# Side-chain changes in a minibinder against the B1 protein-like target of Battus philenor

The starting design is a helical minibinder of 74 residues, directed at a B1 protein-like sequence from Battus philenor that may be one domain of the protein.

Starting design: MEELKKLKEEAKEVIEEYKKTGDSETKNKMMKYLQWLSKDLEEELENNEETEELKRLEKEVEEVIEEMKELLMQ

Target: MLYFVVLLSMIAVAYGGTDGRPVVHLPKAVFEVINQAKVDCLKEKGLSDEIGEKFLKLDFTPDAGMKTFSYCLARKTNYCDDDGHFSDSFITLFGDHKSKDEIQKVVDKCNKIKKDTTTNTFFDVMVCFFKDTPVLVLP

The two are predicted to dock like this:
Amino acid sequence: MLYFVVLLSMIAVAYGGTDGRPVVHLPKAVFEVINQAKVDCLKEKGLSDEIGEKFLKLDFTPDAGMKTFSYCLARKTNYCDDDGHFSDSFITLFGDHKSKDEIQKVVDKCNKIKKDTTTNTFFDVMVCFFKDTPVLVLP
Amino acid sequence: MEELKKLKEEAKEVIEEYKKTGDSETKNKMMKYLQWLSKDLEEELENNEETEELKRLEKEVEEVIEEMKELLMQ
């Protein structure tokens, strides 16, 4: 009995942050670059650490702070281009993943979004991707 | 092993290109090489026996990764 309870608890922890979708984990060096950009963006934009924490949980509330942070981060890491769309660097995070064709289709679909500003464009592009992607990318 | 050595040399060329240009296209290219090189190193270490040759290559690759990280984190 206790043995099965412990097993179920470990399974629940493994799924706790992913809503059941598979996860591609970032190489350590890539995560370090992204984390420094996150810290820099929060400081430069005068934003609280809470926004960075929400971002890492994929909690993308559509407020000005989250939009400003998300675009700053994507630009500092070159994961988006000057138009607010995902760049090749973002796509390569998934490498030769078995779902790469599906991932590419989601990126292409979401990159068709255009809004009144590049910041709004990227926010909607990002939300579109994380909503529809078959695979999550997390640290 | 030969793929990792080739990728390391390519990344070193991208580092030198970035130092000369500093533009967003080269930064994007360097970010791609950081991703590729980091992943390829991890796979090489997982799939192969540790030899003196592999240990030297690992150290050389890590130095290139660290330089790319420093340049990207400026």
């Amino acid at each position: 009995m206790l043995y099965f309870v412990v097993l179920l608890s470990m399974i629940a922890v493994a799924y706790g942050g992913t809503d059941g979708r598979p996860v591609v984990h970032l190489p350590k060096a890539v995560f370090e670059v992204i984390n420094q950009a996150k810290v820099d963006c929060l400081k430069e934009k005068g934003l609280s650490d809470e926004i960075g924490e929400k971002f890492l949980k994929l909690d993308f509330t559509p407020d000005a702070g989250m939009k400003t942070f998300s675009y700053c981060l994507a630009r500092k890491t070159n994961y988006c281009d000057d138009d607010g769309h995902f760049s090749d660097s973002f796509i390569t995070l998934f490498g030769d993943h078995k779902s790469k064709d599906e991932i590419q289709k989601v990126v292409d679909k979401c990159n068709k979004i255009k809004k009144d500003t590049t910041t709004n464009t990227f926010f909607d592009v990002m939300v579109c991707f994380f909503k529809d992607t078959p695979v999550l990318v997390l640290p | 092993m030969e793929e990792l050595k080739k990728l390391k040399e390519e990344a070193k060329e991208v580092i030198e290109e970035y130092k000369k240009t500093g533009d967003s296209e080269t930064k994007n290219k360097m970010m791609k090489y950081l991703q590729w090189l980091s992943k390829d190193l991890e796979e090489e270490l997982e799939n192969n026996e540790e030899t003196e040759e592999l240990k030297r290559l690992e150290k050389e690759v890590e130095e290139v990764i660290e330089e790319m990280k420093e340049l990207l984190m400026q």

The binder's helix 2 runs from the target loop around Asn78, past the helix bearing Ser89 and Thr92, to Pro27. Its helix 3 lies against the target helix carrying Glu32, Val33 and Gln36. All structures and outcomes here are computed, with the predicted interface scored and nothing measured. Each mutant is built on and compared with the incumbent, the leading design at that point.

## Asn28Gln/Leu34Asp

This helix 2 mutant is predicted to bind far more weakly. Binder Asn28 had hydrogen-bonded to target Ser89, and binder Leu34 lay against target Ala29 and Val30. The mutant cannot be placed reliably, so its contacts are unknown. A carboxylate on that nonpolar patch is plausibly costly, but the mutations are not separated.

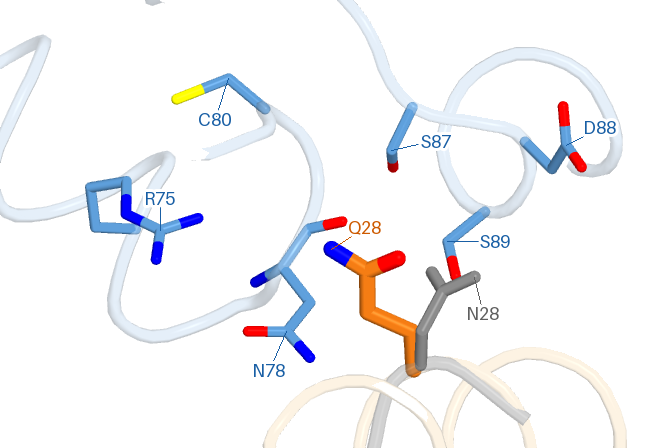
Asn28Gln, overlaid on the earlier design's pose near target Asn78, Asp88 and Ser89, with the old side chain gray, the new one orange and target residues blue. Throughout, dashed lines are the polar contacts of just the one model drawn; the text goes by what most predictions agree on, which may be fewer bonds.

## Met73Asn

Met73Asn, in helix 3, comes out ahead in the prediction and is carried forward. Methionine touched target Val33 and Gln36, whereas asparagine keeps only Gln36. The gain may arise on the binder's helix 2, where Asn28 adds a hydrogen bond to target Asp88, Lys32 forms a salt bridge with it, and Trp36 meets target Thr92.

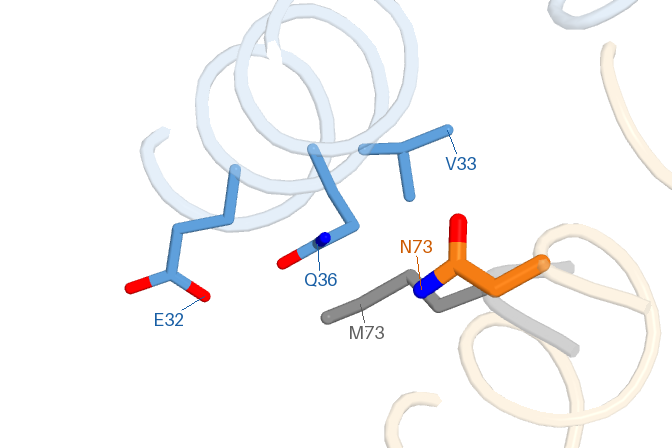
Met73Asn beside target Glu32, Val33 and Gln36.

## Gln35His/Leu72Ala

The pair is predicted to strengthen binding, and both mutations enter the incumbent. On helix 2, histidine retains the glutamine's contacts with target Val30, Thr92 and Leu93, and its ring also reaches Pro27. It hydrogen-bonds to the Thr92 backbone in place of Tyr79 and the Ser89 backbone. On helix 3, Leu72 only grazed target Lys76, while alanine sits against Val33. Neither mutation can be credited alone.

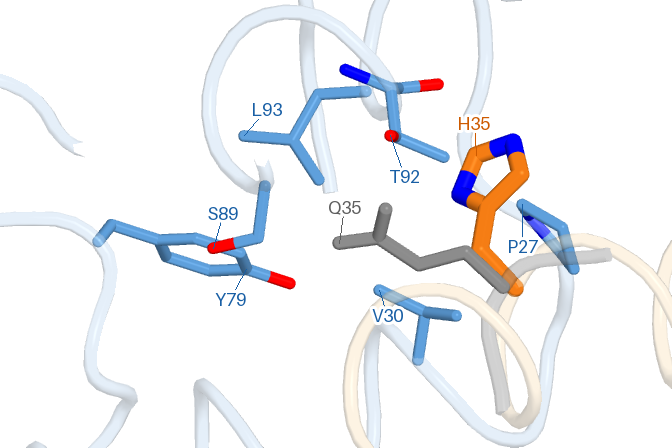
Gln35His among target Pro27, Val30, Thr92 and Leu93.

## Asn73Leu

Leucine at this helix 3 position is superior by the score and is retained. Where asparagine met only target Gln36, leucine also covers Val33 and Ala37. Its branched, nonpolar side chain probably fits this face of the target helix better than either the short amide or the original, flexible methionine.

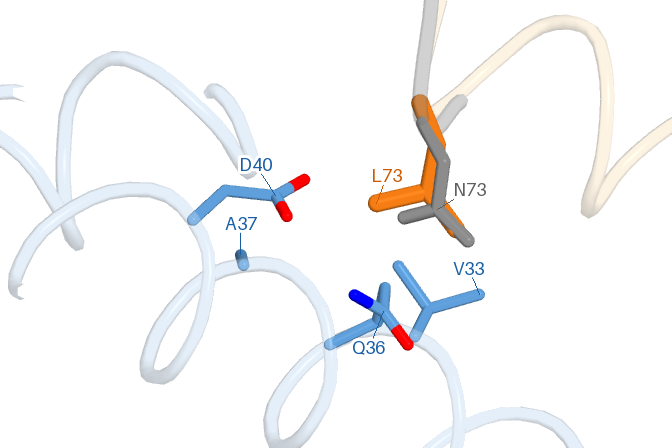
Asn73Leu against target Val33, Gln36 and Ala37.

## Ile65Met

This helix 3 mutant is expected to be a much weaker binder. Both side chains merely brush target Ala29, which explains little. Farther away, binder Ser24 and Asn28 lose hydrogen bonds to target Asn78 and Asp88, and binder Met31 leaves target Tyr79. Isoleucine may help hold the binder's helices in position.

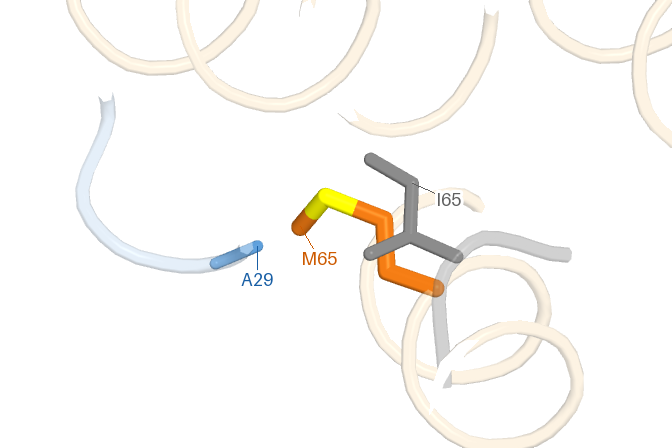
Ile65Met near target Ala29.

## Glu42Asp/Ile65Val

Shortening these two side chains is predicted to weaken binding. Glu42, on helix 2, rested against target Pro27 and hydrogen-bonded to the backbone of target Lys28; aspartate hardly reaches either. Valine on helix 3 stays as marginal to target Ala29 as isoleucine was. The lost hydrogen bond is a plausible cause, though it is not isolated.

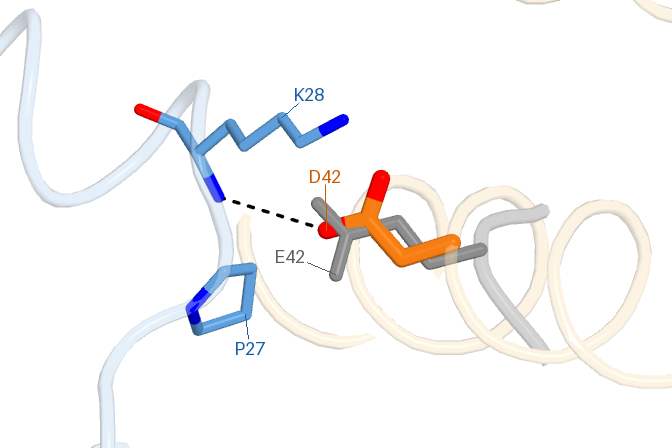
Glu42Asp near target Pro27 and Lys28.

## Lys32Glu/Lys69Tyr

The double mutant falls far behind in the prediction. Binder Lys32 on helix 2 and Lys69 on helix 3 formed salt bridges with target Asp88 and Glu32, respectively, and both are lost. The new glutamate lies against target Ser89 and Thr92, and the tyrosine against target Glu32 and Val33. Neither offers the positive charge that complements these acidic sites.

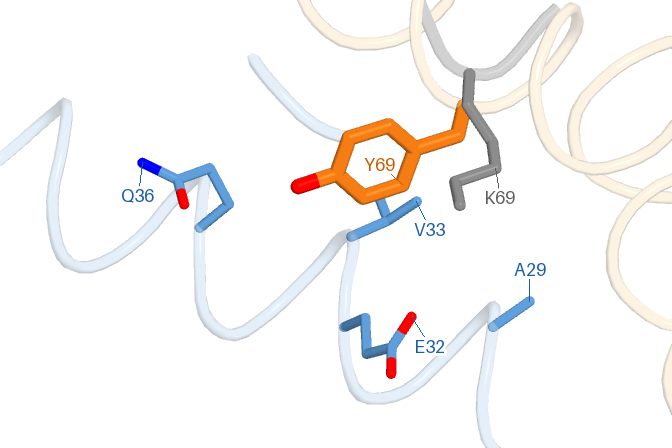
Lys69Tyr beside target Ala29, Glu32 and Val33.

## Lys39Tyr

Lys39Tyr, in helix 2, leaves predicted binding essentially unchanged and is not kept. Lysine scarcely met target Pro27, while tyrosine spreads over Val24, Pro27, Leu93, Phe94 and Gly95 and hydrogen-bonds to the Leu93 backbone. Losses elsewhere, including binder Ser24's side-chain hydrogen bond to target Asn78, may offset the added surface.

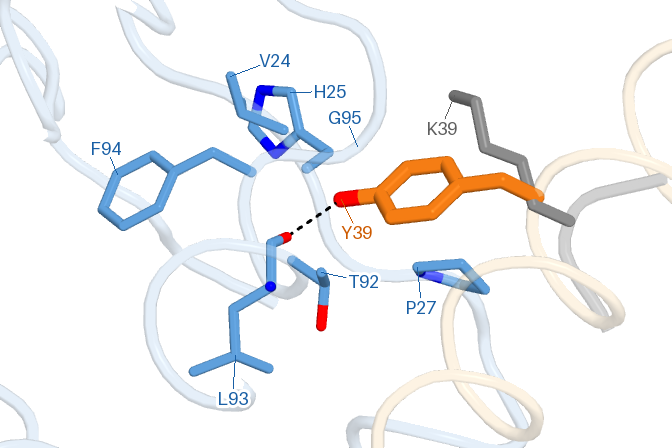
Lys39Tyr among target Val24, Pro27, Leu93, Phe94 and Gly95.

## Leu34Phe

By the score, this helix 2 mutant is about level with the incumbent, which stays. Leucine touched target Val33, and the larger ring extends to Ala29 and Val30 as well. Binder His35 meanwhile shifts from target Pro27 toward Tyr79. The nonpolar patch appears to accept extra bulk without rewarding it.

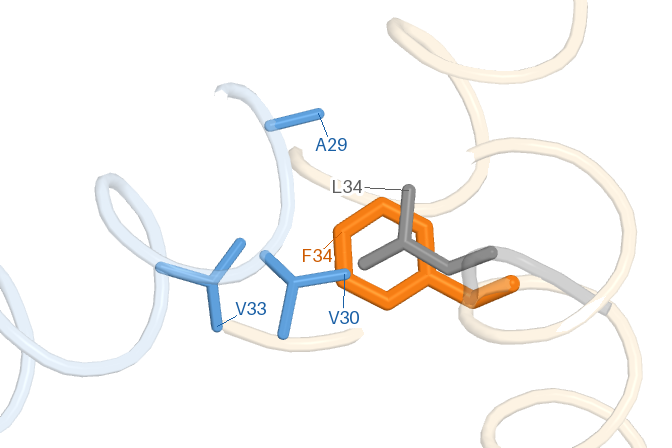
Leu34Phe against target Ala29, Val30 and Val33.

## Lys69Tyr

On its own, this helix 3 mutation is predicted to weaken binding. Tyrosine still touches target Glu32 and Val33, but gives up the salt bridge and the contact with Ala29, suggesting that a ring cannot replace the charge pair. The loss is smaller than with Lys32Glu/Lys69Tyr, so reversing the charge at binder position 32 appears to carry its own cost.

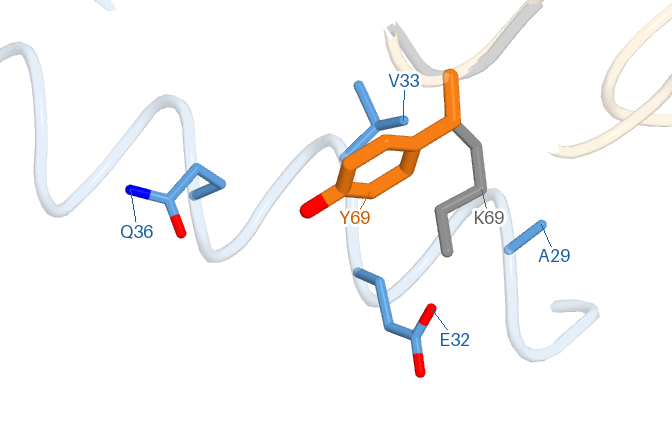
Lys69Tyr beside target Glu32, Val33 and Gln36.

## Ser38His

Histidine at this helix 2 position is far inferior by the score. Serine touched only target Pro27, whereas histidine adds target Lys28 and Ala29 and hydrogen-bonds to the Ala29 backbone. However, binder Glu42 loses its hold on target Pro27 and the Lys28 backbone. The ring may be too large for the gap, displacing more useful contacts.

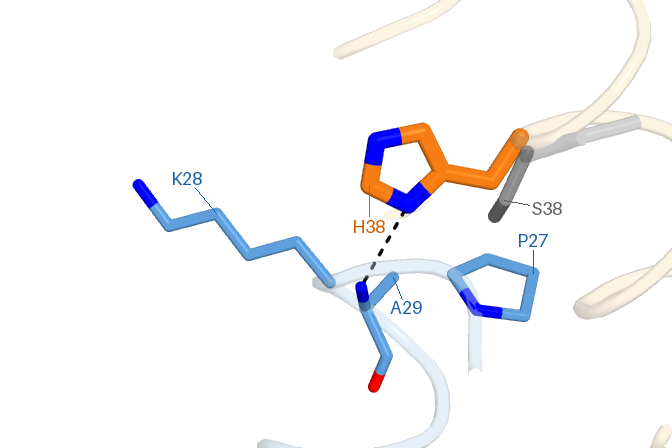
Ser38His against target Pro27, Lys28 and Ala29.

## Asn28Gln/Glu42Gln

With these two glutamines in helix 2, the design is predicted to bind much more weakly. Binder Asn28 hydrogen-bonded to target Asp88 and Ser89; the longer amide lies against Asn78 and Ser87 without those bonds. Binder Gln42 has no lasting contact where glutamate held target Pro27 and Lys28. Either loss could account for the result.

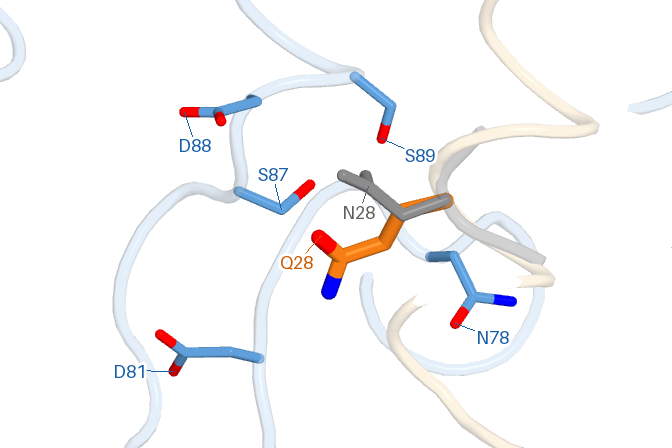
Asn28Gln near target Asn78, Ser87, Asp88 and Ser89.

## Asn28Phe

Asn28Phe comes out behind in the prediction. The ring meets target Asn78, Asp81 and Ser87 but cannot reproduce the amide's hydrogen bonds to Asp88 and Ser89. Nearby on helix 2, binder Ser24 and Lys27 lose their bonds to target Asn78 and Lys76. This position seems to need a short polar side chain.

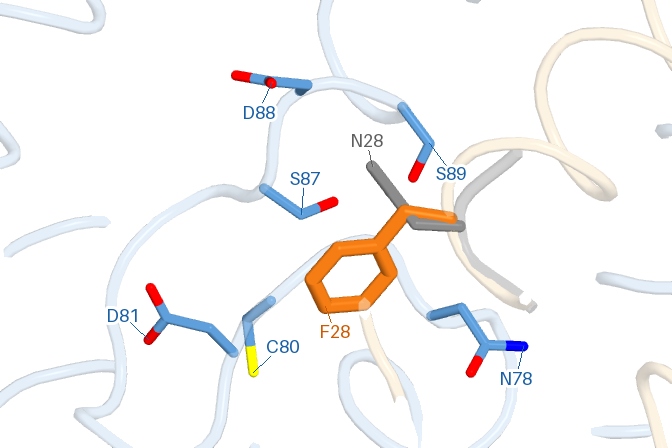
Asn28Phe near target Asn78, Asp81 and Ser87.

## Ser24Phe/Glu58Arg

This mutant is predicted to bind more tightly and becomes the incumbent. On helix 2, phenylalanine gives up serine's side-chain hydrogen bond to target Asn78, keeps the backbone bond, and lies across Asn78, Cys80, Asp81 and Ser87. Binder Asn28 gains a hydrogen bond to target Ser87. Position 58 on helix 3 has no persistent target contact before or after. The ring's coverage of the loop is the likelier explanation, although the arginine may contribute indirectly.

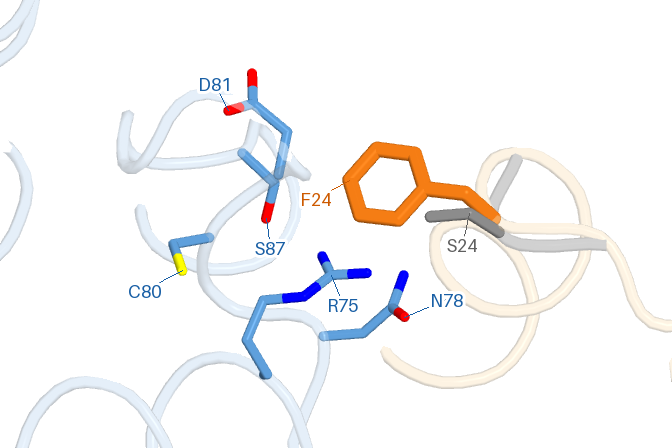
Ser24Phe against target Asn78, Cys80, Asp81 and Ser87.

## Leu34Ser

Serine at this helix 2 position is predicted to weaken binding sharply. Leucine's contact with target Val33 disappears, and serine only skims Val30. Since phenylalanine was tolerated, the patch probably needs a sizeable hydrophobic side chain to cover it.

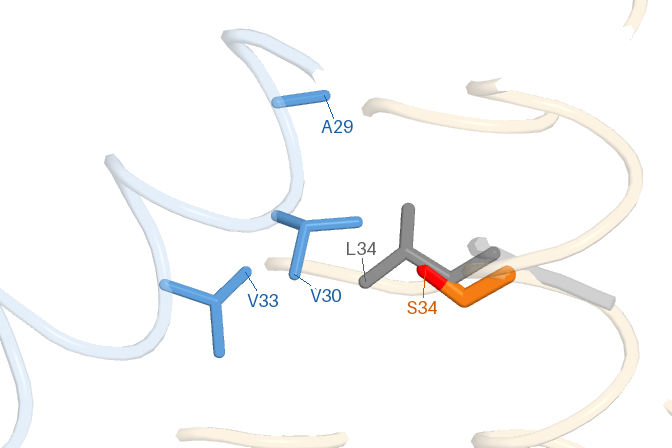
Leu34Ser near target Ala29, Val30 and Val33.

## Lys27Tyr/Lys32His

Replacing these helix 2 lysines gives what is expected to be a far weaker binder. Binder Lys27 had hydrogen-bonded to the target Lys76 backbone and touched Asn78, while binder Lys32 paired with target Asp88. No dependable binding geometry emerges for the mutant. Losing the lysines' reach and charge may be responsible, but their shares are unknown.

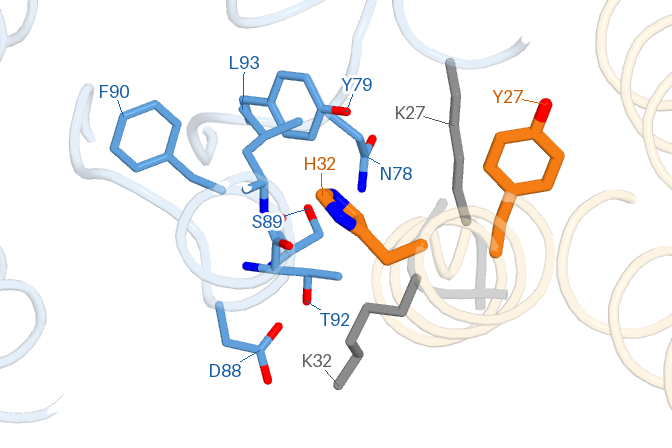
Lys27Tyr/Lys32His, overlaid on the earlier design's pose near target Asn78, Asp88, Ser89 and Thr92.

## His35Gln

Restoring glutamine on helix 2 makes no appreciable difference to predicted binding, and histidine stays. Glutamine keeps target Pro27, Thr92 and Leu93 but loses Val30 and the hydrogen bond to the Thr92 backbone. Binder Leu34 picks up Val30, perhaps compensating. This cautions against crediting histidine alone for the earlier gain with Gln35His/Leu72Ala.

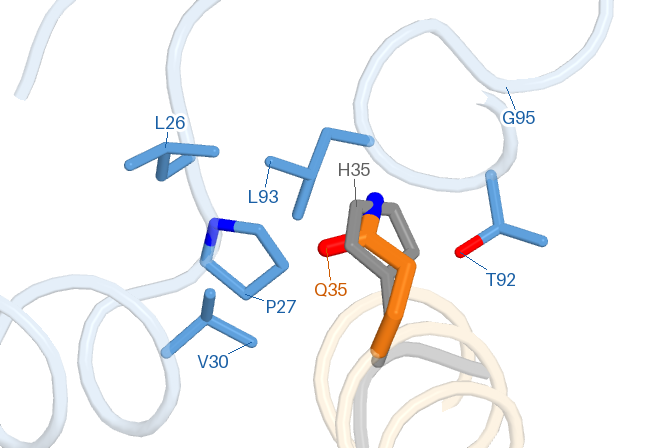
His35Gln among target Pro27, Val30, Thr92 and Leu93.

## Ser38Leu

This helix 2 mutant is far inferior by the score. Leucine adds target Ala29 to serine's contact with Pro27, but binder Leu34 loses target Val33, and binder His35 loses Pro27 and Val30. Histidine also fared badly here, so bulk, whether polar or nonpolar, probably dislodges neighboring residues.

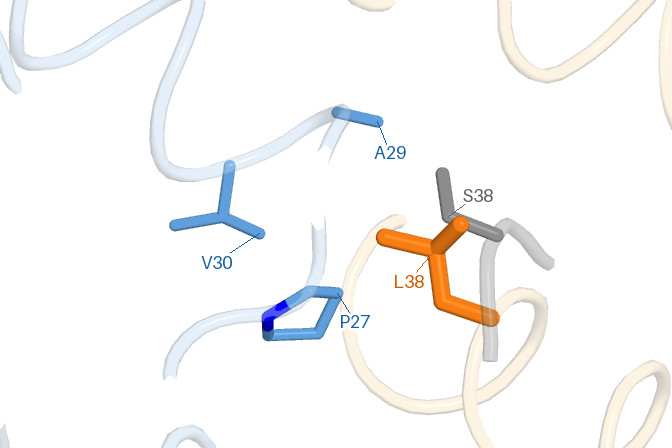
Ser38Leu near target Pro27, Ala29 and Val30.

## Met31Phe/Glu42Leu

These helix 2 mutations put the design far behind in the prediction. Methionine lay against target Tyr79, and phenylalanine adds Val33, Thr77 and Asn78. Leucine fails to keep glutamate's contacts with target Pro27 and the Lys28 backbone. Binder Lys27 also loses its bond to target Lys76. Crowding by the ring and loss of the carboxylate are both possible causes.

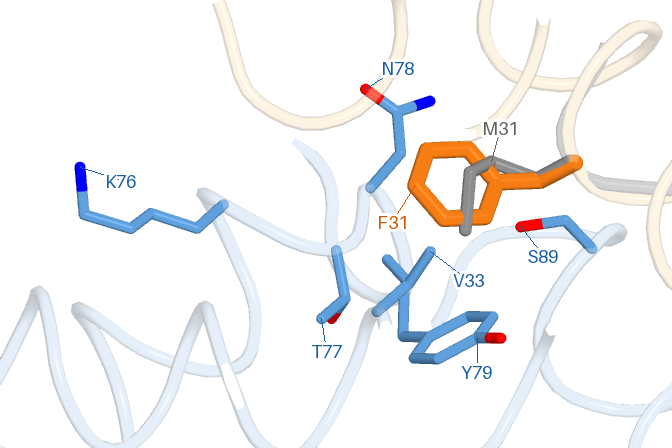
Met31Phe among target Val33, Thr77, Asn78 and Tyr79.

## The resulting design

The best design overall carries Ser24Phe/Gln35His/Glu58Arg/Leu72Ala/Met73Leu. It is predicted to bind far more tightly than the starting design, with a confidently modelled interface.

Final design: MEELKKLKEEAKEVIEEYKKTGDFETKNKMMKYLHWLSKDLEEELENNEETEELKRLRKEVEEVIEEMKELALQ

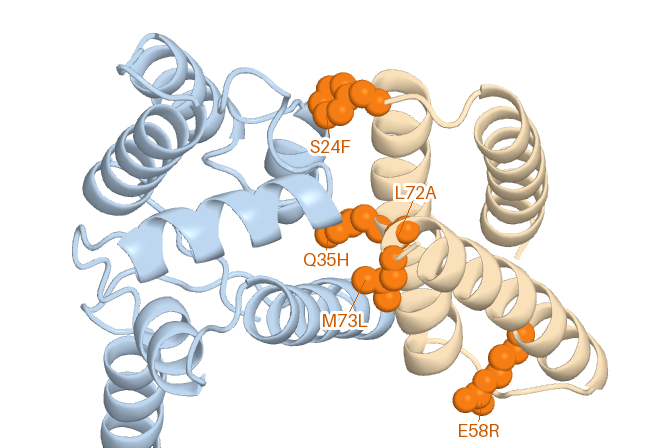
The whole final complex, with the target pale blue, the binder pale orange and the side chains that differ from the start as orange spheres.

## What the predictions favor against this target

The predictions favor hydrophobic cover for the target helix around Val33, with leucine at binder position 73 and leucine or phenylalanine at 34. Phenylalanine at binder position 24 suits the target's Asn78 to Ser87 loop, though it was tested only with Glu58Arg. Histidine and glutamine serve about equally at binder position 35.

Among polar contacts, they favor a short amide at binder position 28 for target Ser87, Asp88 and Ser89, and lysines at 32 and 69 opposite target Asp88 and Glu32. Binder Lys27 and Glu42, which bond to the target backbone, and Met31, against target Tyr79, also seem worth keeping, although they were changed only in pairs.

The predictions disfavor bulk at binder position 38, a small polar residue at 34, methionine in place of Ile65, and loss of either salt bridge. A larger side chain that touches more of the target often brings no predicted gain when its neighbors lose their contacts.